Interviewer: The target is bacterial 5-hydroxyisourate hydrolase.

Target sequence: MAAPPPTISTHVLDLGRGEPATGVPVAIFRLSPAGQPELLGEMTTDPDGRVVDLLGGAELIAGDYQLVFDMAAYADDQGAEPAFFENLALGFRIDDVGRGYHVPLLLSPFGVSSYRGS

Starting minibinder: GALVPVENSRDENGNDFIPILQRRPDNEEEAREQLERLRKEREFVEREEGDDEQQDRVFDIAEEFLRRALRELRREERRRQ

Folding the sequences together gives this model.
């Protein structure tokens, strides 16, 4: 049984509702050495609040990445008040391409948190 | 209150990572509500993501921020009396 290729994943949890955040638009970029963004993919979180492969099958390459979550679209889809944070961007650096990277996003009425998951 | 950074946005190697943002409560009652909700949020995240050391760190930092805010608000309340 072959292991899947290393990739980048996310999991968005709506802590205010106590549910996964379904249907959140997520864009992923890699920055060139000159700092210019290259769009690698645009996806939405699944019913479990996940995007399991933000690279869409592409090879994981070392570099600086940005994930951009469209919080305004999510809030509108939920019929909620307009989001204060219209977009949330997570910047991180990947050097070791031999492993995958999991980046949860925790949305609370009182705060926002993220971290590199194990 | 306003959302404020609670954690440094860079590690010792200069890598970017997202700060932990937490809304400072405006009064003692709100601080207690946020602490109670934080406990429920931790349980939910543990169910969804399992146990994780960085996850625990995130919730521990948020809890300490709120407990510090609660102590400050109690001190402010006493001064007004």
């Amino acid at each position: 049984m072959a292991a899947p290729p290393p990739t980048i994943s996310t999991h968005v949890l709506d802590l205010g509702r106590g549910e996964p955040a379904t249907g959140v638009p997520v864009a992923i970029f890699r920055l060139s050495p000159a700092g210019q963004p290259e769009l690698l993919g645009e996806m939405t979180t699944d019913p479990d609040g996940r995007v399991v492969d933000l690279l869409g099958g592409a090879e994981l390459i070392a570099g600086d990445y940005q994930l951009v979550f469209d919080m305004a679209a999510y809030a509108d889809d939920q019929g909620a008040e307009p989001a204060f944070f219209e977009n949330l961007a997570l910047g991180f650096r990947i050097d070791d391409v031999g492993r995958g990277y999991h980046v949860p996003l925790l949305l609370s009425p009182f705060g926002v948190s993220s971290y590199r998951g194990s | 209150g306003a959302l404020v950074p609670v954690e440094n946005s860079r590690d010792e190697n200069g890598n970017d990572f997202i700060p932990i943002l937490q809304r400072r409560p405006d009064n003692e009652e709100e601080a207690r509500e946020q602490l109670e909700r934080l406990r429920k949020e931790r349980e939910f995240v543990e169910r969804e993501e399992g146990d994780d050391e960085q996850q625990d760190r995130v919730f521990d930092i948020a809890e300490e921020f709120l407990r510090r805010a609660l102590r400050e608000l109690r001190r402010e309340e006493r001064r007004r009396q």

Designer: All structures and binding effects here are model predictions, not experimental findings.

Interviewer: How does Q34R/Q55G fare, with mutations in the binder's first and second helices?

Designer: It ranks higher than the starting design and becomes the parent sequence. R34 rests against target F110, as the glutamine did, while G55 gives up a hydrogen bond and most of its contact with target Y115. Binder P19 gains a backbone hydrogen bond with target S114, and binder L21 settles against target V112, though some other contacts go. Closer strand pairing may explain the gain, but neither mutation can be credited alone.

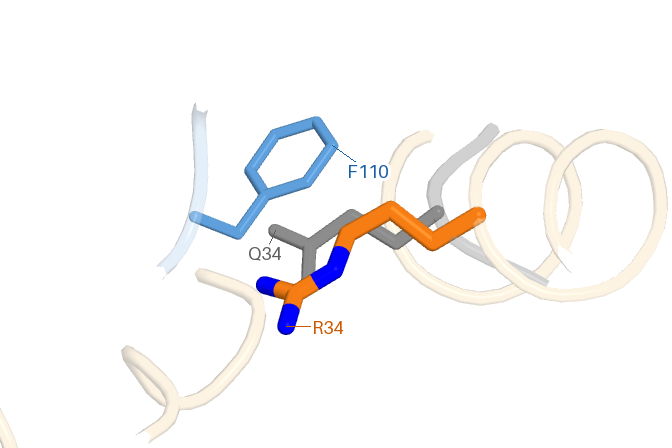
Q34R beside target F110, with the old side chain gray, the new one orange and target residues blue. In every panel, a dashed line is a polar contact in that particular model; the text follows the consensus of the predictions, so the two can differ.

Interviewer: What about D16G, in the loop before the binder's second strand?

Designer: That mutant is far inferior by the score. D16 has no persistent target contact in the parent sequence, and glycine adds a backbone hydrogen bond with target G91, so the contacts don't explain the drop. Glycine's flexibility may unsettle the loop.

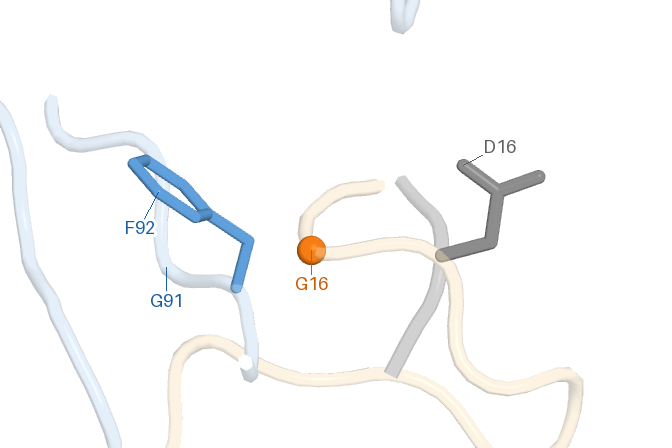
D16G near target G91 and F92, with the old binder overlaid on the new pose.

Interviewer: And I20R/F59L, in the second strand and second helix?

Designer: It ranks far lower. Binder I20 brushes target V112 and S113, whereas arginine finds no lasting partner. The smaller leucine at 59 only grazes target L106, which phenylalanine packs against. The binder shifts, losing its backbone hydrogen bonds to target V112 and S114. Either hydrophobic side chain could be helping to hold the strand in place.

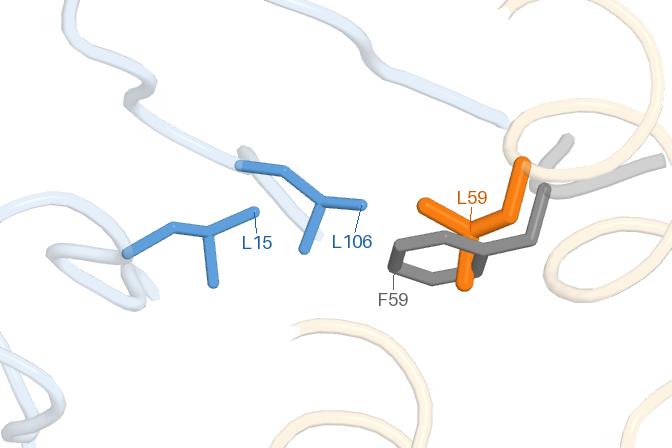
F59L with target L15 and L106.

Interviewer: What does P19G do in that same strand?

Designer: This mutant is superior by the score and becomes the parent sequence. Glycine loses proline's packing on target S114 but keeps the backbone hydrogen bond, and binder N15 and F17 gain hydrogen bonds with target R116. Proline has no backbone NH and fits poorly in a regular strand, so removing it probably lets the pairing extend.

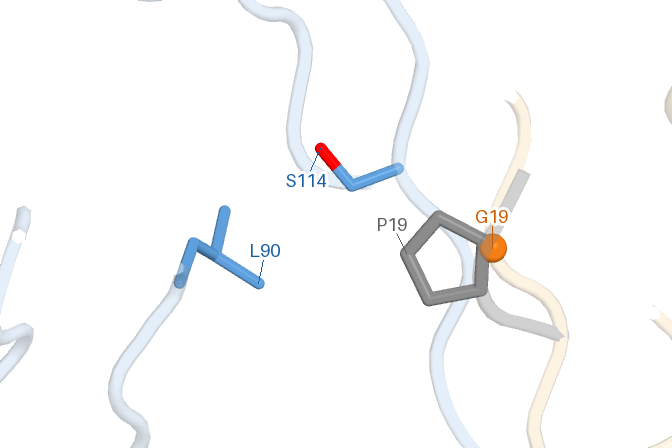
P19G with target L90 and S114.

Interviewer: How does E48Q, in the first helix, compare?

Designer: It ranks about level, so the parent sequence stays. Glutamine keeps the packing on target L13 and the backbone-mediated hydrogen bond to target R50, while the contact with target H11 goes. The negative charge seems dispensable here.

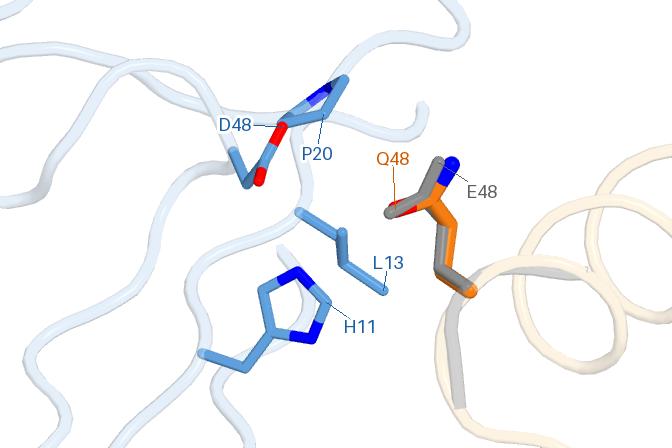
E48Q among target H11, L13, P20 and D48.

Interviewer: What happens with R34I/Q54D, one in each helix?

Designer: The pair ranks lower. I34 still lies against target F110, and D54 against target Y115. Elsewhere some hydrogen bonds appear, but binder L3, F44 and V45 lose packing on target F84, P20 and L13, respectively. Those losses may matter, and both new residues suit a helix less well, but I can't separate their effects.

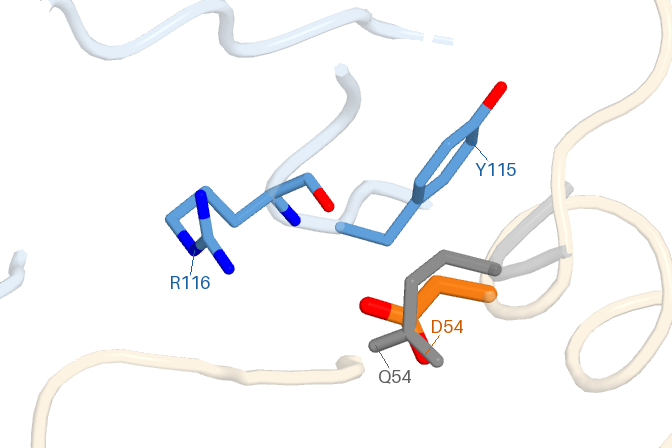
Q54D beside target Y115 and R116.

Interviewer: And R10M, in the binder's first strand?

Designer: The score is essentially unchanged. Arginine only skims target R93, and methionine makes no consistent contact. Binder N15 gains a hydrogen bond to target Y101, but removing the positive charge near R93 brings no clear benefit.

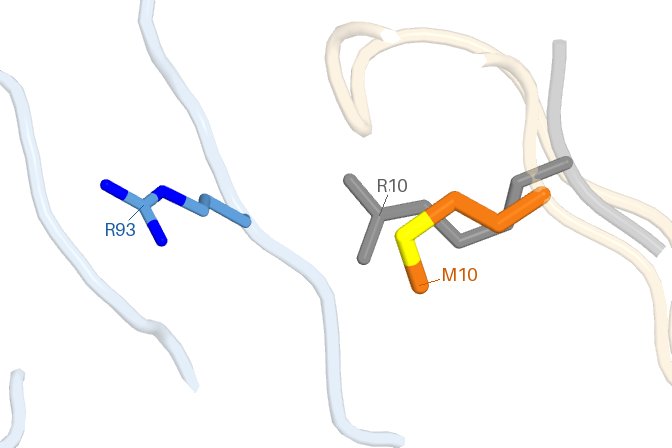
R10M near target R93.

Interviewer: Where does Q22A/R34M land, changing the second strand and first helix?

Designer: It roughly ties with the parent sequence. Binder Q22 lightly touches target S108 and the stretch from F110 to S113, and alanine keeps only faint contact with F110 and G111. M34 packs on target F110, as glutamine, arginine and isoleucine do, so that contact doesn't appear to need a charge.

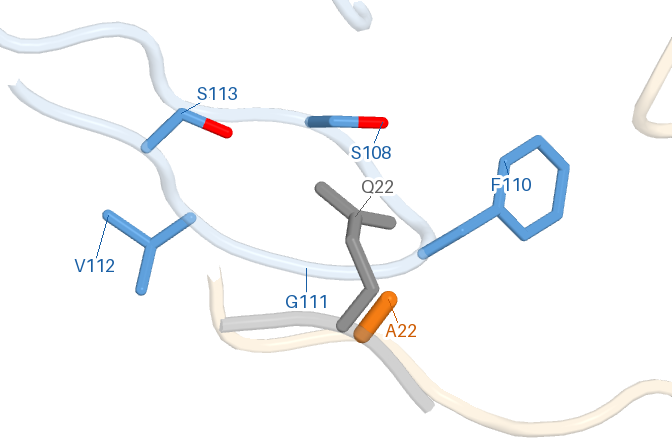
Q22A alongside target S108 and F110 through S113.

Interviewer: What about G55L in the second helix?

Designer: There is no real change in rank. Leucine packs against target Y115, which glycine hardly reaches, and binder V45 gains contact with target L15. Since filling this space earns nothing, position 55 seems to contribute little, and glycine stays.

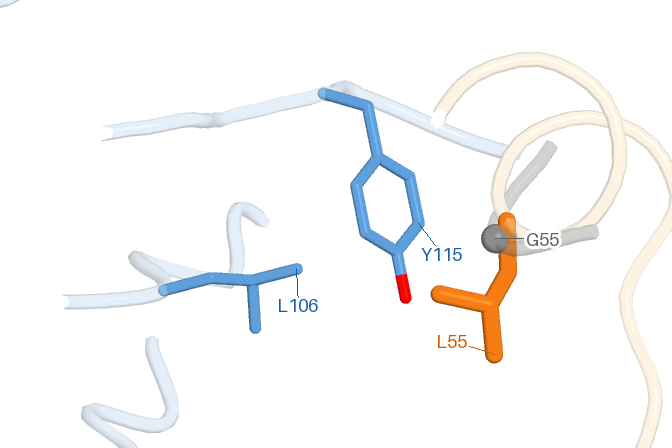
G55L with target L106 and Y115.

Interviewer: How does E48M fare, back in the first helix?

Designer: It is about even by the score. Methionine preserves glutamate's contacts with target H11, L13 and R50 and adds packing on target P20, which binder F44 loses. Together with E48Q, this suggests that long side chains of quite different polarity can serve.

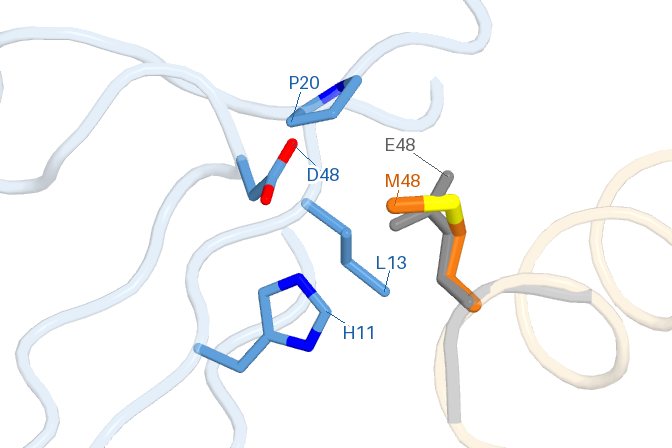
E48M among target H11, L13, P20 and D48.

Interviewer: And N15D/R23Q, in the loops on either side of the second strand?

Designer: The mutant ranks much the same. D15 loses asparagine's hydrogen bond to target R116 and sits only loosely by target R99, Y101 and R116, forming no salt bridge. Q23 gives up arginine's packing on target F110 but retains the backbone hydrogen bond, which may be the more useful contact.

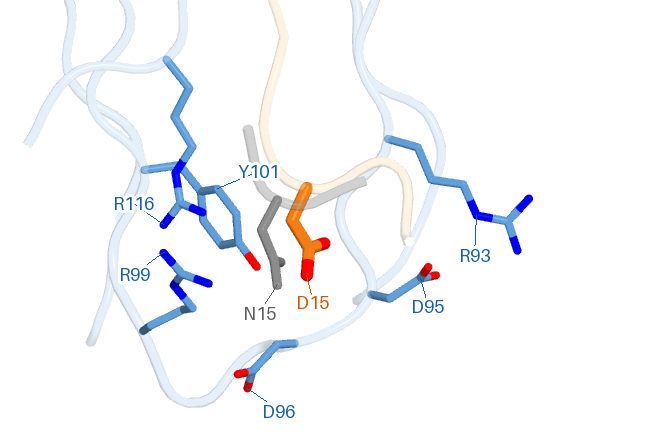
N15D near target R93, D95, D96, R99, Y101 and R116.

Interviewer: What comes of R23Y/F44H, in a loop and the first helix?

Designer: It is inferior by the score. Y23 keeps the contacts with target F110 and also reaches target F84. Binder F44 spreads across target L13, L15, G18, E19 and P20, whereas histidine lets go of L13 and P20. A smaller, more polar ring plausibly covers that patch less well, though the tyrosine could share responsibility.

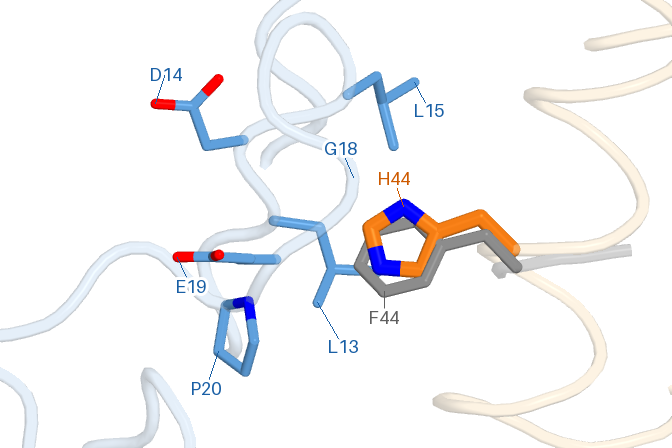
F44H with target L13, D14, L15, G18, E19 and P20.

Interviewer: How about E49K, also in the first helix?

Designer: It ranks lower. Glutamate hydrogen-bonds to target H11 and H102 and forms a salt bridge with target R50. Lysine still bonds to the histidines but puts a positive charge beside R50. Binder E48 also loses its hydrogen bond to R50, and binder V45 its packing on target L106. Repulsion in place of attraction is the likely cause.

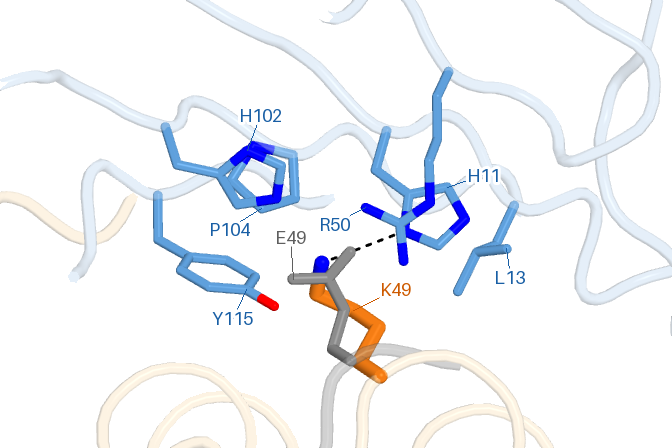
E49K among target H11, L13, R50, H102, P104 and Y115.

Interviewer: What does R10Y do in the first strand?

Designer: It leaves the ranking about where it was. In place of arginine's slight contact with target R93, tyrosine hydrogen-bonds to the backbone of target G91, while binder N15 loses its bond to target R116. As with methionine, the position looks tolerant.

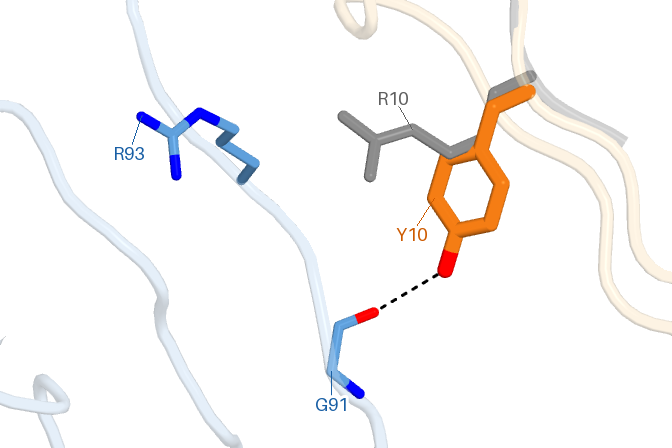
R10Y near target G91 and R93.

Interviewer: And L3F, in the binder's N-terminal loop?

Designer: It is neither superior nor inferior by the score. Leucine and phenylalanine both nestle against target F84 and F85. Leucine apparently supplies enough hydrophobic surface, so it stays.

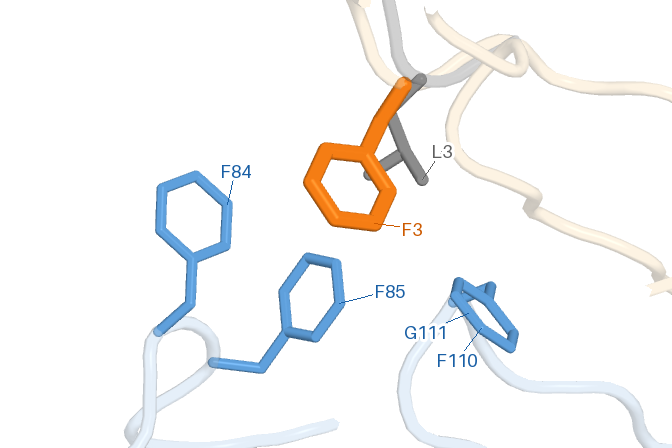
L3F with target F84, F85, F110 and G111.

Interviewer: How does G19F/Q22A fare, with both mutations in the second strand?

Designer: It ranks higher and becomes the parent sequence. F19 keeps the backbone hydrogen bond with target S114 and adds packing on target L90, while A22 again trims an already light contact around target F110. Binder N15 loses its bond to target R116, and binder F44 its contact with target P20. Phenylalanine suits strands and covers a hydrophobic neighbor, making it the likelier contributor, but neither mutation is tested alone.

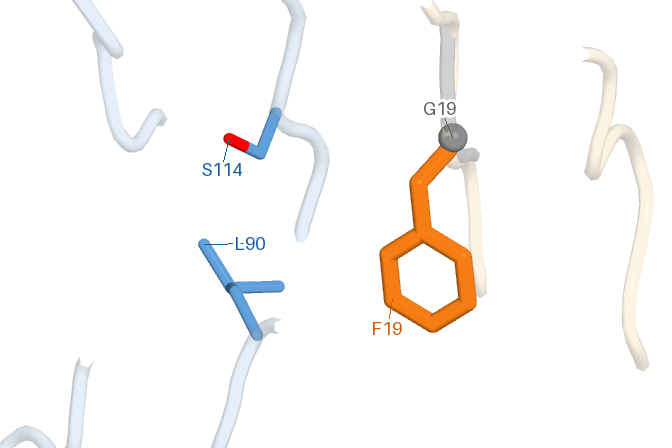
G19F with target L90 and S114.

Interviewer: Which design is best overall?

Designer: That one, which ranks far higher than the start and has a confidently predicted interface. Relative to the starting binder, it carries P19F/Q22A/Q34R/Q55G.

Final sequence: GALVPVENSRDENGNDFIFILARRPDNEEEARERLERLRKEREFVEREEGDDEQGDRVFDIAEEFLRRALRELRREERRRQ

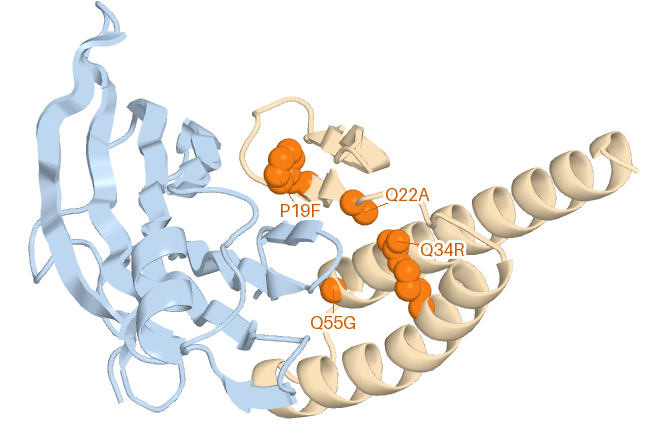
The final complex, with the target pale blue, the binder pale orange and the side chains that differ from the start as orange spheres.

Interviewer: So what does this target want from a binder?

Designer: The predictions favor a strand that pairs with the target's backbone, with binder F17, F19, L21 and R23 hydrogen-bonded to target R116, S114, V112 and F110, respectively. Hydrophobic side chains accompany that pairing: F17 on target F92 and V103, F19 on target L90, and L21 on target F85 and V112. Position 19 does better without proline, and the best design has an aromatic there. The preceding loop favors aspartate over glycine at 16, and in the final model D16 forms a salt bridge with target R116.

On the helices, the predictions favor hydrophobic cover, with binder F44 over target L13 and L15, and binder V45 and F59 against target L106. Binder position 49 prefers glutamate to lysine beside target H11, H102 and R50. Positions 10, 48 and 55 accept varied side chains, and position 3 takes leucine or phenylalanine.

Avoid glycine at 16, proline at 19 and a positive charge at 49. The pairs I20R/F59L, R34I/Q54D and R23Y/F44H are also disfavored, though the predictions don't say which mutation in each is responsible.